Side-chain edits in a minibinder against a glycosyl transferase family 28 protein

The target is a glycosyl transferase family 28 C-terminal domain-containing protein from Gammaproteobacteria.

Target sequence: MNIFITVGTTKFTELIREVDDFSRLDECKDFNFFCQTSDDTYLPEMPNENFIENIEDYYQWADLVITHAGAGSIYRLLEMEKKIIIVPNLSRVDKHQSDIAKFMEEGRYALVVWDLSLLSEIISISNCFIPKKYHVDRFFKAKEIVNFIDSVCF

Starting minibinder sequence: HETAKERMKRDKEYYKKRFVPLFEAERPDVFRSRKELEEAFDEFLENGPEISDEKLKKLEEKMDEFEEENQ

Structure prediction before any mutation:
């Protein structure tokens, strides 16, 4: 099973460390991990790179993608019909990053890890998870409505 | 118990008729046409996330304010 982890261009050391720790367990011996990092303070033991020019090659290679709540990455992975685990970085003040994760979980388009201590459990159940198909064009349209409603409520 | 979004779906034409002019006035840059905006609203109702009763109430207050200003 090929697992790709990406934090995009953001710093998310906690996620990288948690996956790296998980990757060393005996239950992961048949898994192939690859991590896109942008964190220069923690260097994982699993194969990794800071910057990837052709990130879609890793999307294609992966059976499972673990990603931060980056809208661009999520929309591209939905187009490719990839199995996704979203890990929102709630330690940051940007509450809007959690909105896309909630939308994806409620619609059953992806799995979401709200607490990193549950990461290994969510990876384990991902084998039985059948994501609902979503057309990216429809997702953008619905998201703009949600963003507007949220903007007038603040 | 009916959720806020279920209520909006039940009275869809009422909410769309009020929502669309407000959206167009505040964010004319987002959609290329009214038809595209209406399709987006329909997509939100069918497949979008739930919204709280509090959010719906605030949206209704904003629509009331907009309509009073544009009579």
């Amino acid at each position: 099973m090929n697992i790709f982890i990406t934090v995009g261009t953001t710093k998310f050391t906690e996620l990288i460390r948690e996956v790296d720790d998980f990757s060393r367990l005996d239950e992961c011996k048949d898994f192939n991990f690859f991590c896109q990092t942008s964190d220069d303070t923690y260097l994982p033991e699993m194969p990794n790179e800071n910057f990837i020019e052709n990130i879609e090659d890793y999307y294609q290679w992966a059976d499972l993608v673990i990603t931060h709540a980056g809208a661009g990455s999520i929309y591209r992975l939905l187009e490719m019909e990839k199995k996704i685990i979203i890990v929102p970085n709630l330690s940051r003040v940007d509450k809007h990053q959690s909105d896309i994760a909630k939308f994806m979980e409620e619609g059953r388009y992806a799995l979401v890890v709200w607490d990193l201590s549950l990461l290994s459990e969510i990876i384990s159940i991902s084998n039985c998870f059948i994501p609902k198909k979503y057309h990216v064009d429809r997702f953008f349209k619905a998201k703009e409505i949600v963003n507007f409603i949220d903007s007038v409520c603040f | 118990h009916e959720t806020a979004k279920e209520r909006m779906k039940r009275d869809k034409e009422y909410y769309k008729k009020r929502f669309v002019p407000l959206f167009e006035a505040e964010r004319p840059d987002v959609f290329r046409s009214r038809k595209e905006l209406e399709e987006a609203f329909d997509e939100f109702l069918e497949n979008g996330p739930e919204i709280s009763d509090e959010k719906l109430k605030k949206l209704e207050e904003k629509m009331d304010e907009f309509e009073e200003e544009n009579q």

All structures here are predicted, and every binding outcome is computed from their interfaces rather than measured.

The first step makes the edit V30N in a binder loop, and the design is far more likely to bind, by the model. The starting design has no reliable placement on the target. With N30, the loop forms backbone-to-backbone hydrogen bonds with target A71 and G72 and also hydrogen-bonds to target E144. A polar residue here probably helps settle the loop against the target. This design becomes the current lead.

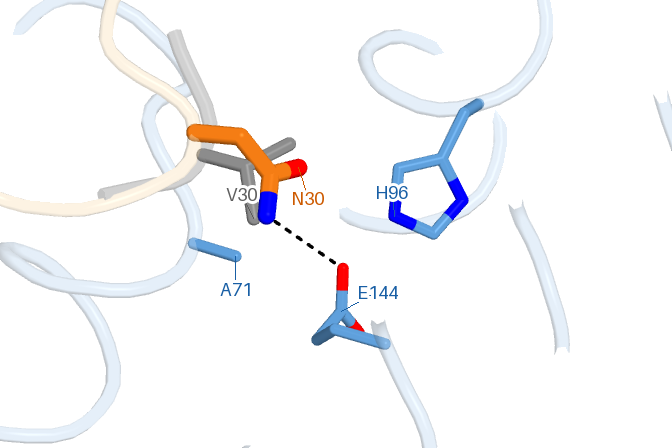
V30N near target A71, H96 and E144, with the old side chain in gray, the new one in orange and target residues in blue. In every panel, a dashed line is a polar contact in that particular model; the text counts only contacts that most of the models share.

A40K, in binder helix 3, is computed to be strongly unfavorable. A40 rests against target K141 and I145, whereas the lysine variant cannot be placed with confidence. A long, positive side chain plausibly crowds this spot and repels K141, so alanine stays.

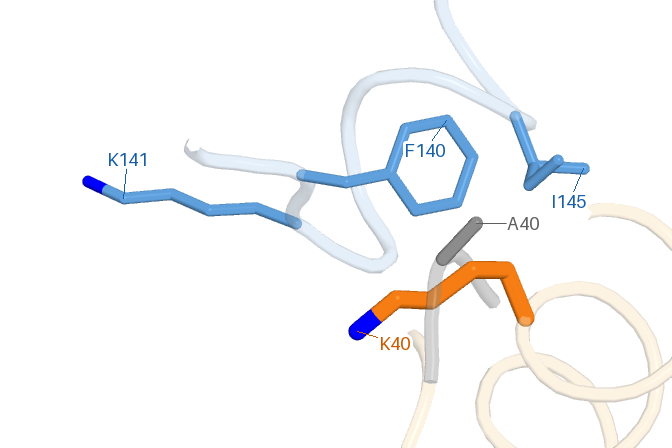
A40K beside target F140, K141 and I145.

The loop edit R27Y comes out far behind the current lead in the prediction. Arginine lies against target H96 and F148 and hydrogen-bonds to target N147 and S151. With tyrosine, no dependable complex emerges, perhaps because its rigid ring cannot reproduce that arrangement. The edit is dropped.

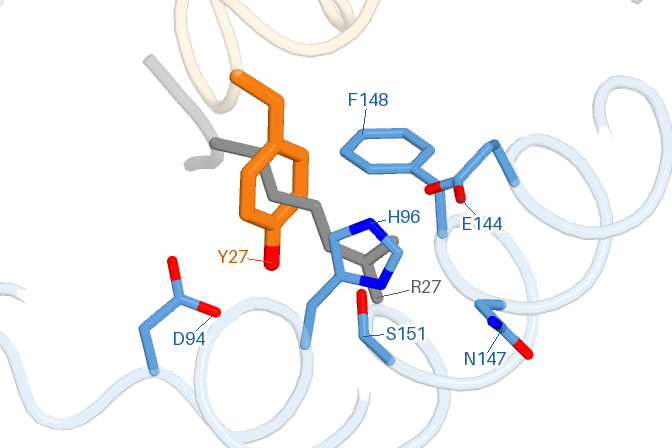
R27Y with target H96, N147, F148 and S151.

With E43W in helix 3, the modelled interaction gets much weaker. Tryptophan keeps glutamate's contacts with target F139 and A142 and reaches target R138, but gives up the hydrogen bond to the A142 backbone. The binder loop also shifts, with D29 gaining a backbone bond to target G72 while D29 and N30 lose bonds to the backbones of target T10 and A71, respectively. The added surface apparently does not repay these losses, and E43 is retained.

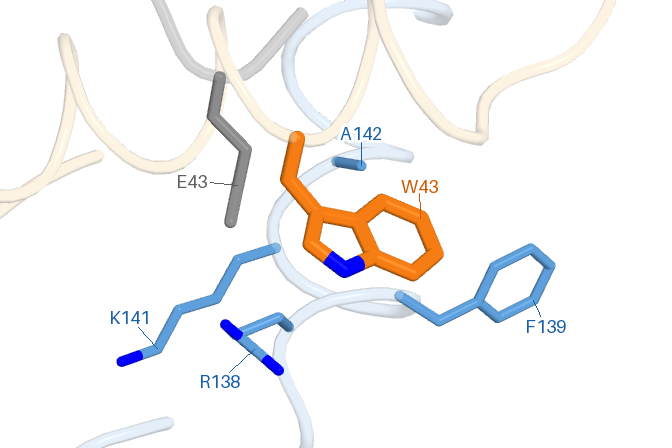
E43W with target R138, F139, K141 and A142.

The next step pairs F19M with E26T, both in helix 2, and is predicted to be helpful. Methionine keeps phenylalanine's contacts with target F148 and I149 but leaves target I145, and threonine only grazes F148, against which glutamate was packed. Binder R27 and E43 gain hydrogen bonds to the backbones of target N147 and K141, respectively, while binder F31, E36 and L59 lose some packing. The binder may seat itself better overall, but neither edit can be credited alone. Both enter the current lead.

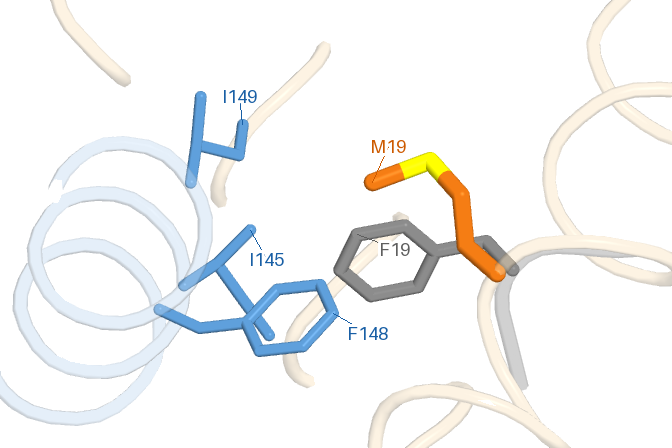
F19M with target I145, F148 and I149.

R27W, in the loop, comes out ahead in the prediction. Tryptophan forfeits arginine's hydrogen bonds to target N147 and S151, yet still covers target H96, N147 and F148 and extends to target D94. Binder T26 now settles against F148 and binder N30 adds a bond to the target A71 backbone, although binder E43 loses its bond to target K141. Given the tyrosine result, obtained on an earlier lead, the gain may reflect the particular size and shape of the indole more than aromatic character alone. W27 is carried forward.

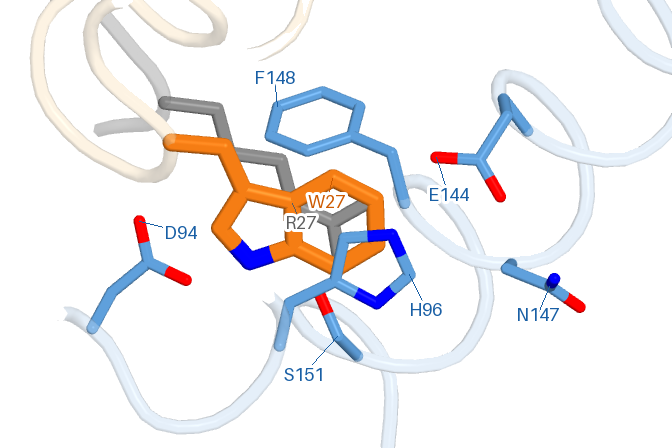
R27W with target D94, H96, N147 and F148.

F23W, in helix 2, is predicted to be very harmful. The larger ring retains contact with target I145 and F148 and adds target E144, but binder D29 loses its hydrogen bonds and packing with target T10. Extra bulk on the helix may displace the neighboring loop. The current lead keeps F23.

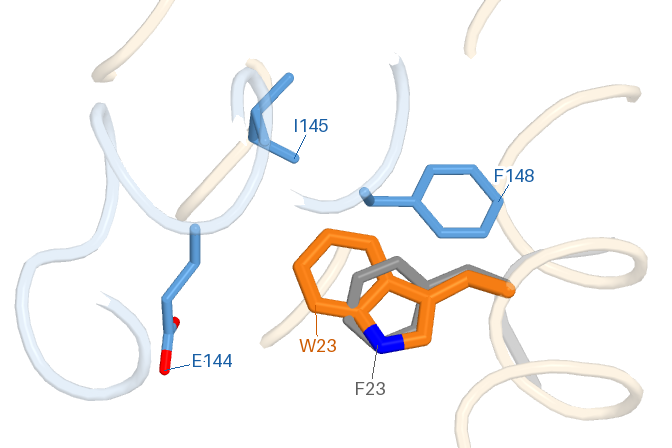
F23W with target E144, I145 and F148.

Combining R32D in the loop with K62A in helix 4 makes the design far less likely to bind, by the model. R32 forms a salt bridge with target E56 and lies along target G72, S73 and R76, despite sharing the charge of R76. Aspartate offers only a hydrogen bond to S73. Binder position 62 touches target V152 either way, so the loss at position 32 is the likelier cause, though it is not isolated. A new salt bridge from binder E36 to target K141 does not compensate, and neither edit is kept.

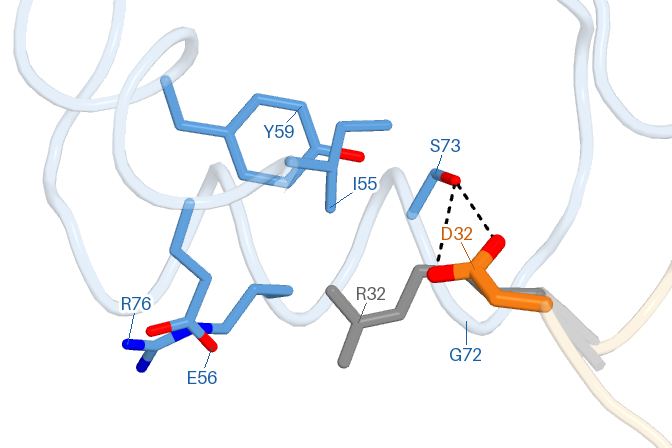
R32D with target E56, G72, S73 and R76.

D29E in the loop and F44L in helix 3 are together computed to be highly unfavorable. D29 nestles against target G8, T9 and T10, hydrogen-bonding to the threonines and their backbone, while F44 covers target A142, I145, V146 and I149. The variant has no trustworthy docked position. Glutamate may be too long for the first site, or leucine too small for the second, and both edits are discarded.

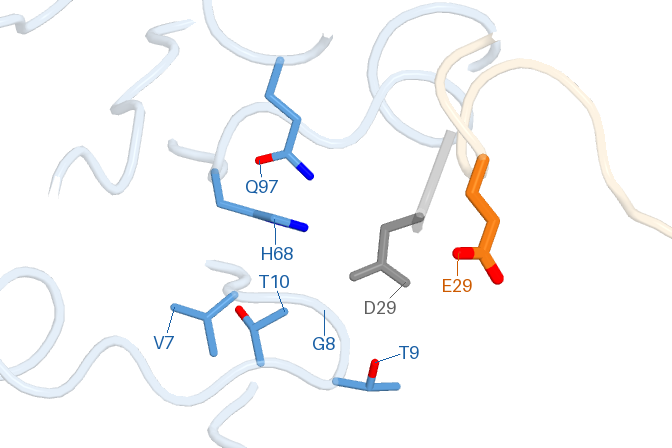
D29E with target G8, T9, T10 and H68.

K62N, in helix 4, is predicted to be harmless, with no clear gain. Asparagine touches target V152 as lysine does and adds a hydrogen bond to its backbone. Such a bond may merely replace one with water. The current lead is unchanged.

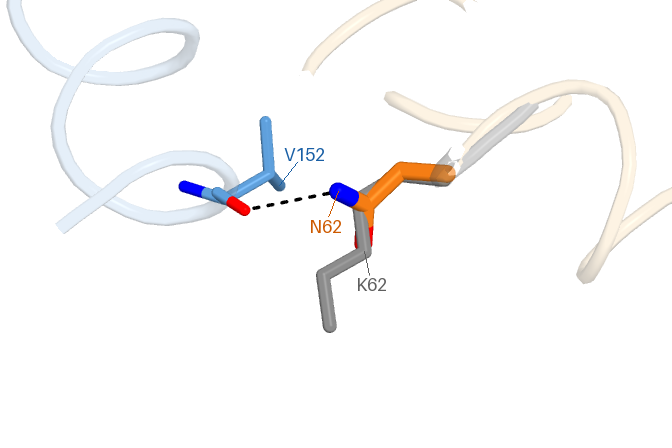
K62N beside target V152.

When the loop edits W27Q and D29E are made together, the design falls far behind in the prediction. The model no longer settles on a binding arrangement, where previously W27 lay across target D94, H96, N147 and F148 and D29 bonded to target T9 and T10. Losing the broad ring, lengthening the acid or both could be responsible. Neither edit is adopted.

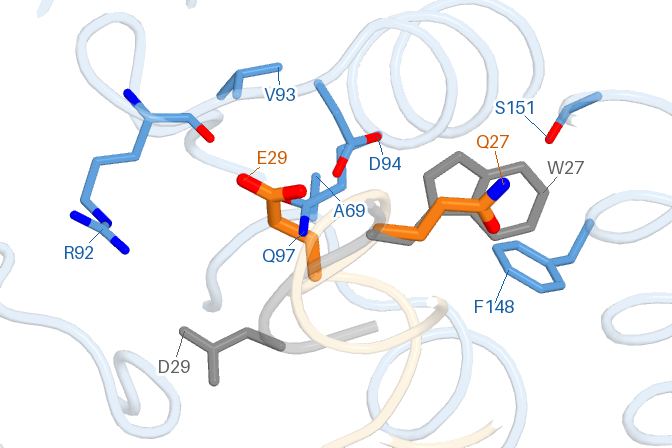
W27Q and D29E with target R92, D94, Q97 and F148.

E43R, in helix 3, leaves the modelled interaction much weaker. Glutamate sits against target F139 and A142, while arginine only brushes A142. Binder D29 also lets go of target T10 and gains contacts with target H68 and G72. Both replacements tried at position 43 are larger and remove a negative charge near target R138 and K141, so size or charge may matter. Glutamate remains.

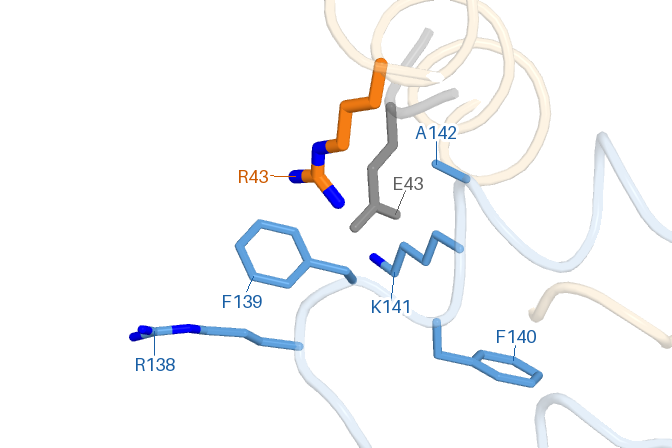
E43R with target R138, F139, K141 and A142.

F44W, also in helix 3, is computed to be unfavorable. Tryptophan meets the same target residues as phenylalanine, namely A142, I145, V146 and I149, and binder I51 gains contact with I149. The contacts do not explain the decline. F44 stays in the current lead.

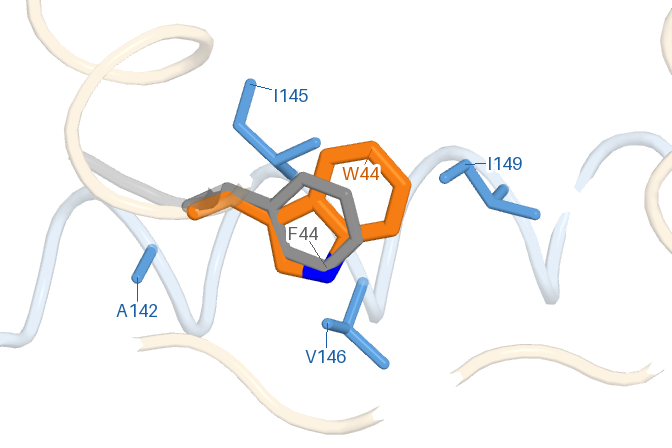
F44W with target A142, I145, V146 and I149.

After E36R in helix 3, the design is much less likely to bind, by the model. E36 makes only glancing contact with target G72 and K141, yet the arginine variant lacks a reliable placement. Reversing the charge near K141 may introduce repulsion, which would let even a lightly engaged position matter. The edit is set aside.

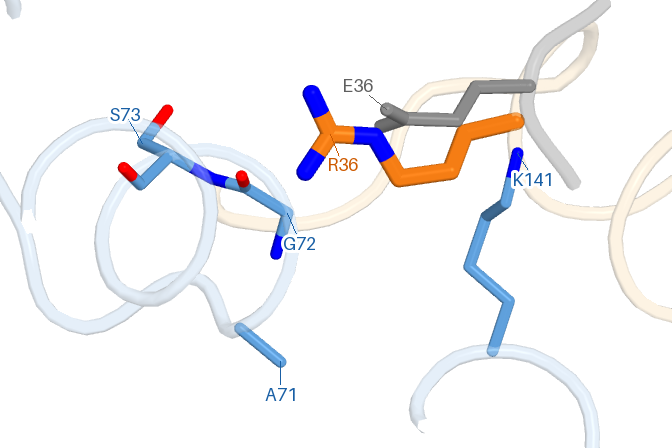
E36R with target A71, G72, S73 and K141.

A step joining F31W in the loop with E39D in helix 3 is predicted to be severely harmful. In the current lead, F31 leans on target K141 and E144, and E39 forms a salt bridge with K141. No convincing complex is found for the variant. The larger ring may not fit, or the shorter acid may not reach the lysine. Both original residues are retained.

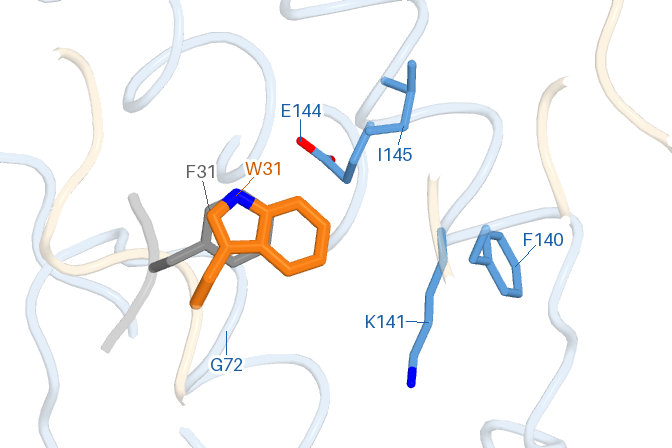
F31W with target G72, K141, E144 and I145.

L37Q and F44M, both in helix 3, come out far behind in the prediction. L37 just reaches target I145, and F44 spans the hydrophobic patch around that residue. After the edits, the binder's position is uncertain. A polar amide and the loss of a flat ring could each weaken this nonpolar face, but their effects cannot be separated. The pair is dropped.

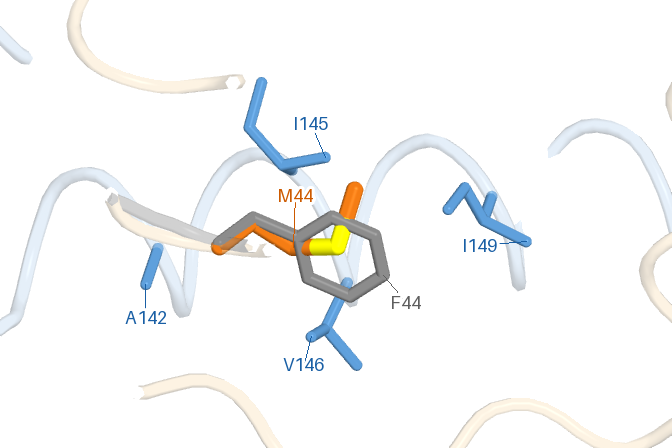
F44M with target A142, I145, V146 and I149.

With D29N in the loop, the modelled interaction gets far weaker. Asparagine preserves the hydrogen bonds to target T9, T10 and H68, but loses the bond to the T10 backbone and the contact with target G8. Since the side chains are similar in size, the site probably favors a carboxylate, whose charged oxygens readily accept bonds from backbone amides and hydroxyls. D29 is kept.

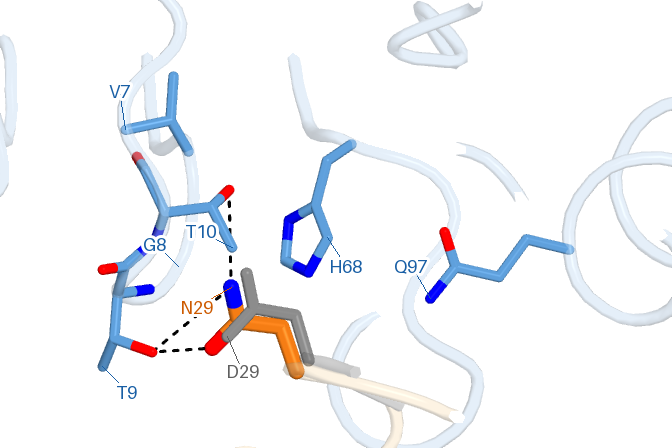
D29N with target G8, T9, T10 and H68.

The adjacent loop edits W27N and P28R are computed to be strongly unfavorable. Beforehand, W27 covers target D94, H96, N147 and F148, and the P28 backbone hydrogen-bonds to target Q97. Afterwards, the model cannot dock the binder with confidence. Asparagine offers much less surface, and removing proline may loosen the loop, so either edit could contribute. Neither is carried forward.

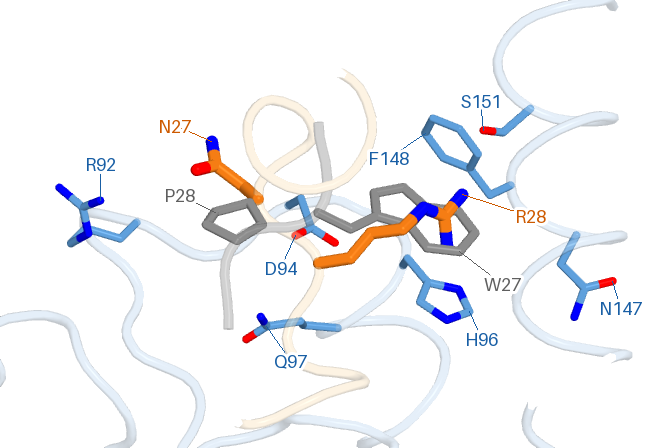
W27N and P28R with target D94, H96, Q97 and F148.

The best design overall carries F19M, E26T, R27W and V30N. Its interface is predicted with confidence, and it is far more likely to bind than the starting design, by the model.

Final sequence: HETAKERMKRDKEYYKKRMVPLFEATWPDNFRSRKELEEAFDEFLENGPEISDEKLKKLEEKMDEFEEENQ

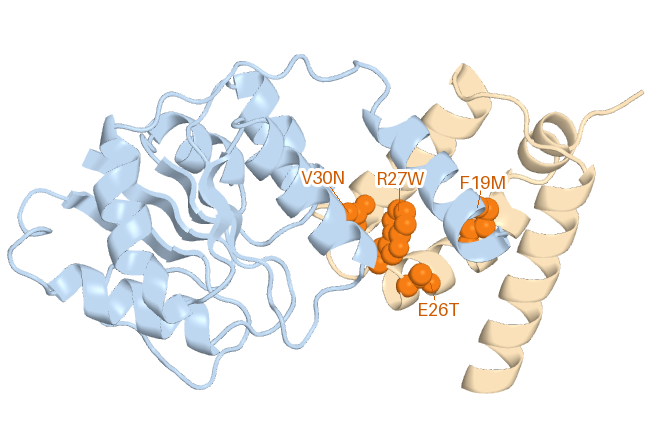
The whole final complex, with the target in pale blue, the binder in pale orange and the side chains that differ from the start as orange spheres.

Against this target, the predictions favor a closely fitted binder loop. It has aspartate at 29 for target G8, T9 and T10, asparagine at 30 for target A71, G72 and E144, and tryptophan at 27 across target D94, H96, N147 and F148. Binder P28, F31 and R32, the last paired with target E56, appear to support this fit, although each was changed only alongside another edit.

Beside the loop, the predictions favor nonpolar side chains of suitable size along the target helix bearing A142, I145, V146, F148 and I149. These are phenylalanine at binder positions 23 and 44 and a small alanine at 40, with M19 and T26 favored as a pair. Glutamates at binder positions 36 and 43, and possibly 39, suit the surroundings of target K141, while binder position 62 accepts lysine or asparagine. The predictions argue against positive residues at binder positions 36, 40 and 43, tryptophan at 23, 43 or 44, tyrosine at 27, and edits that loosen the hold of binder D29 on target T10.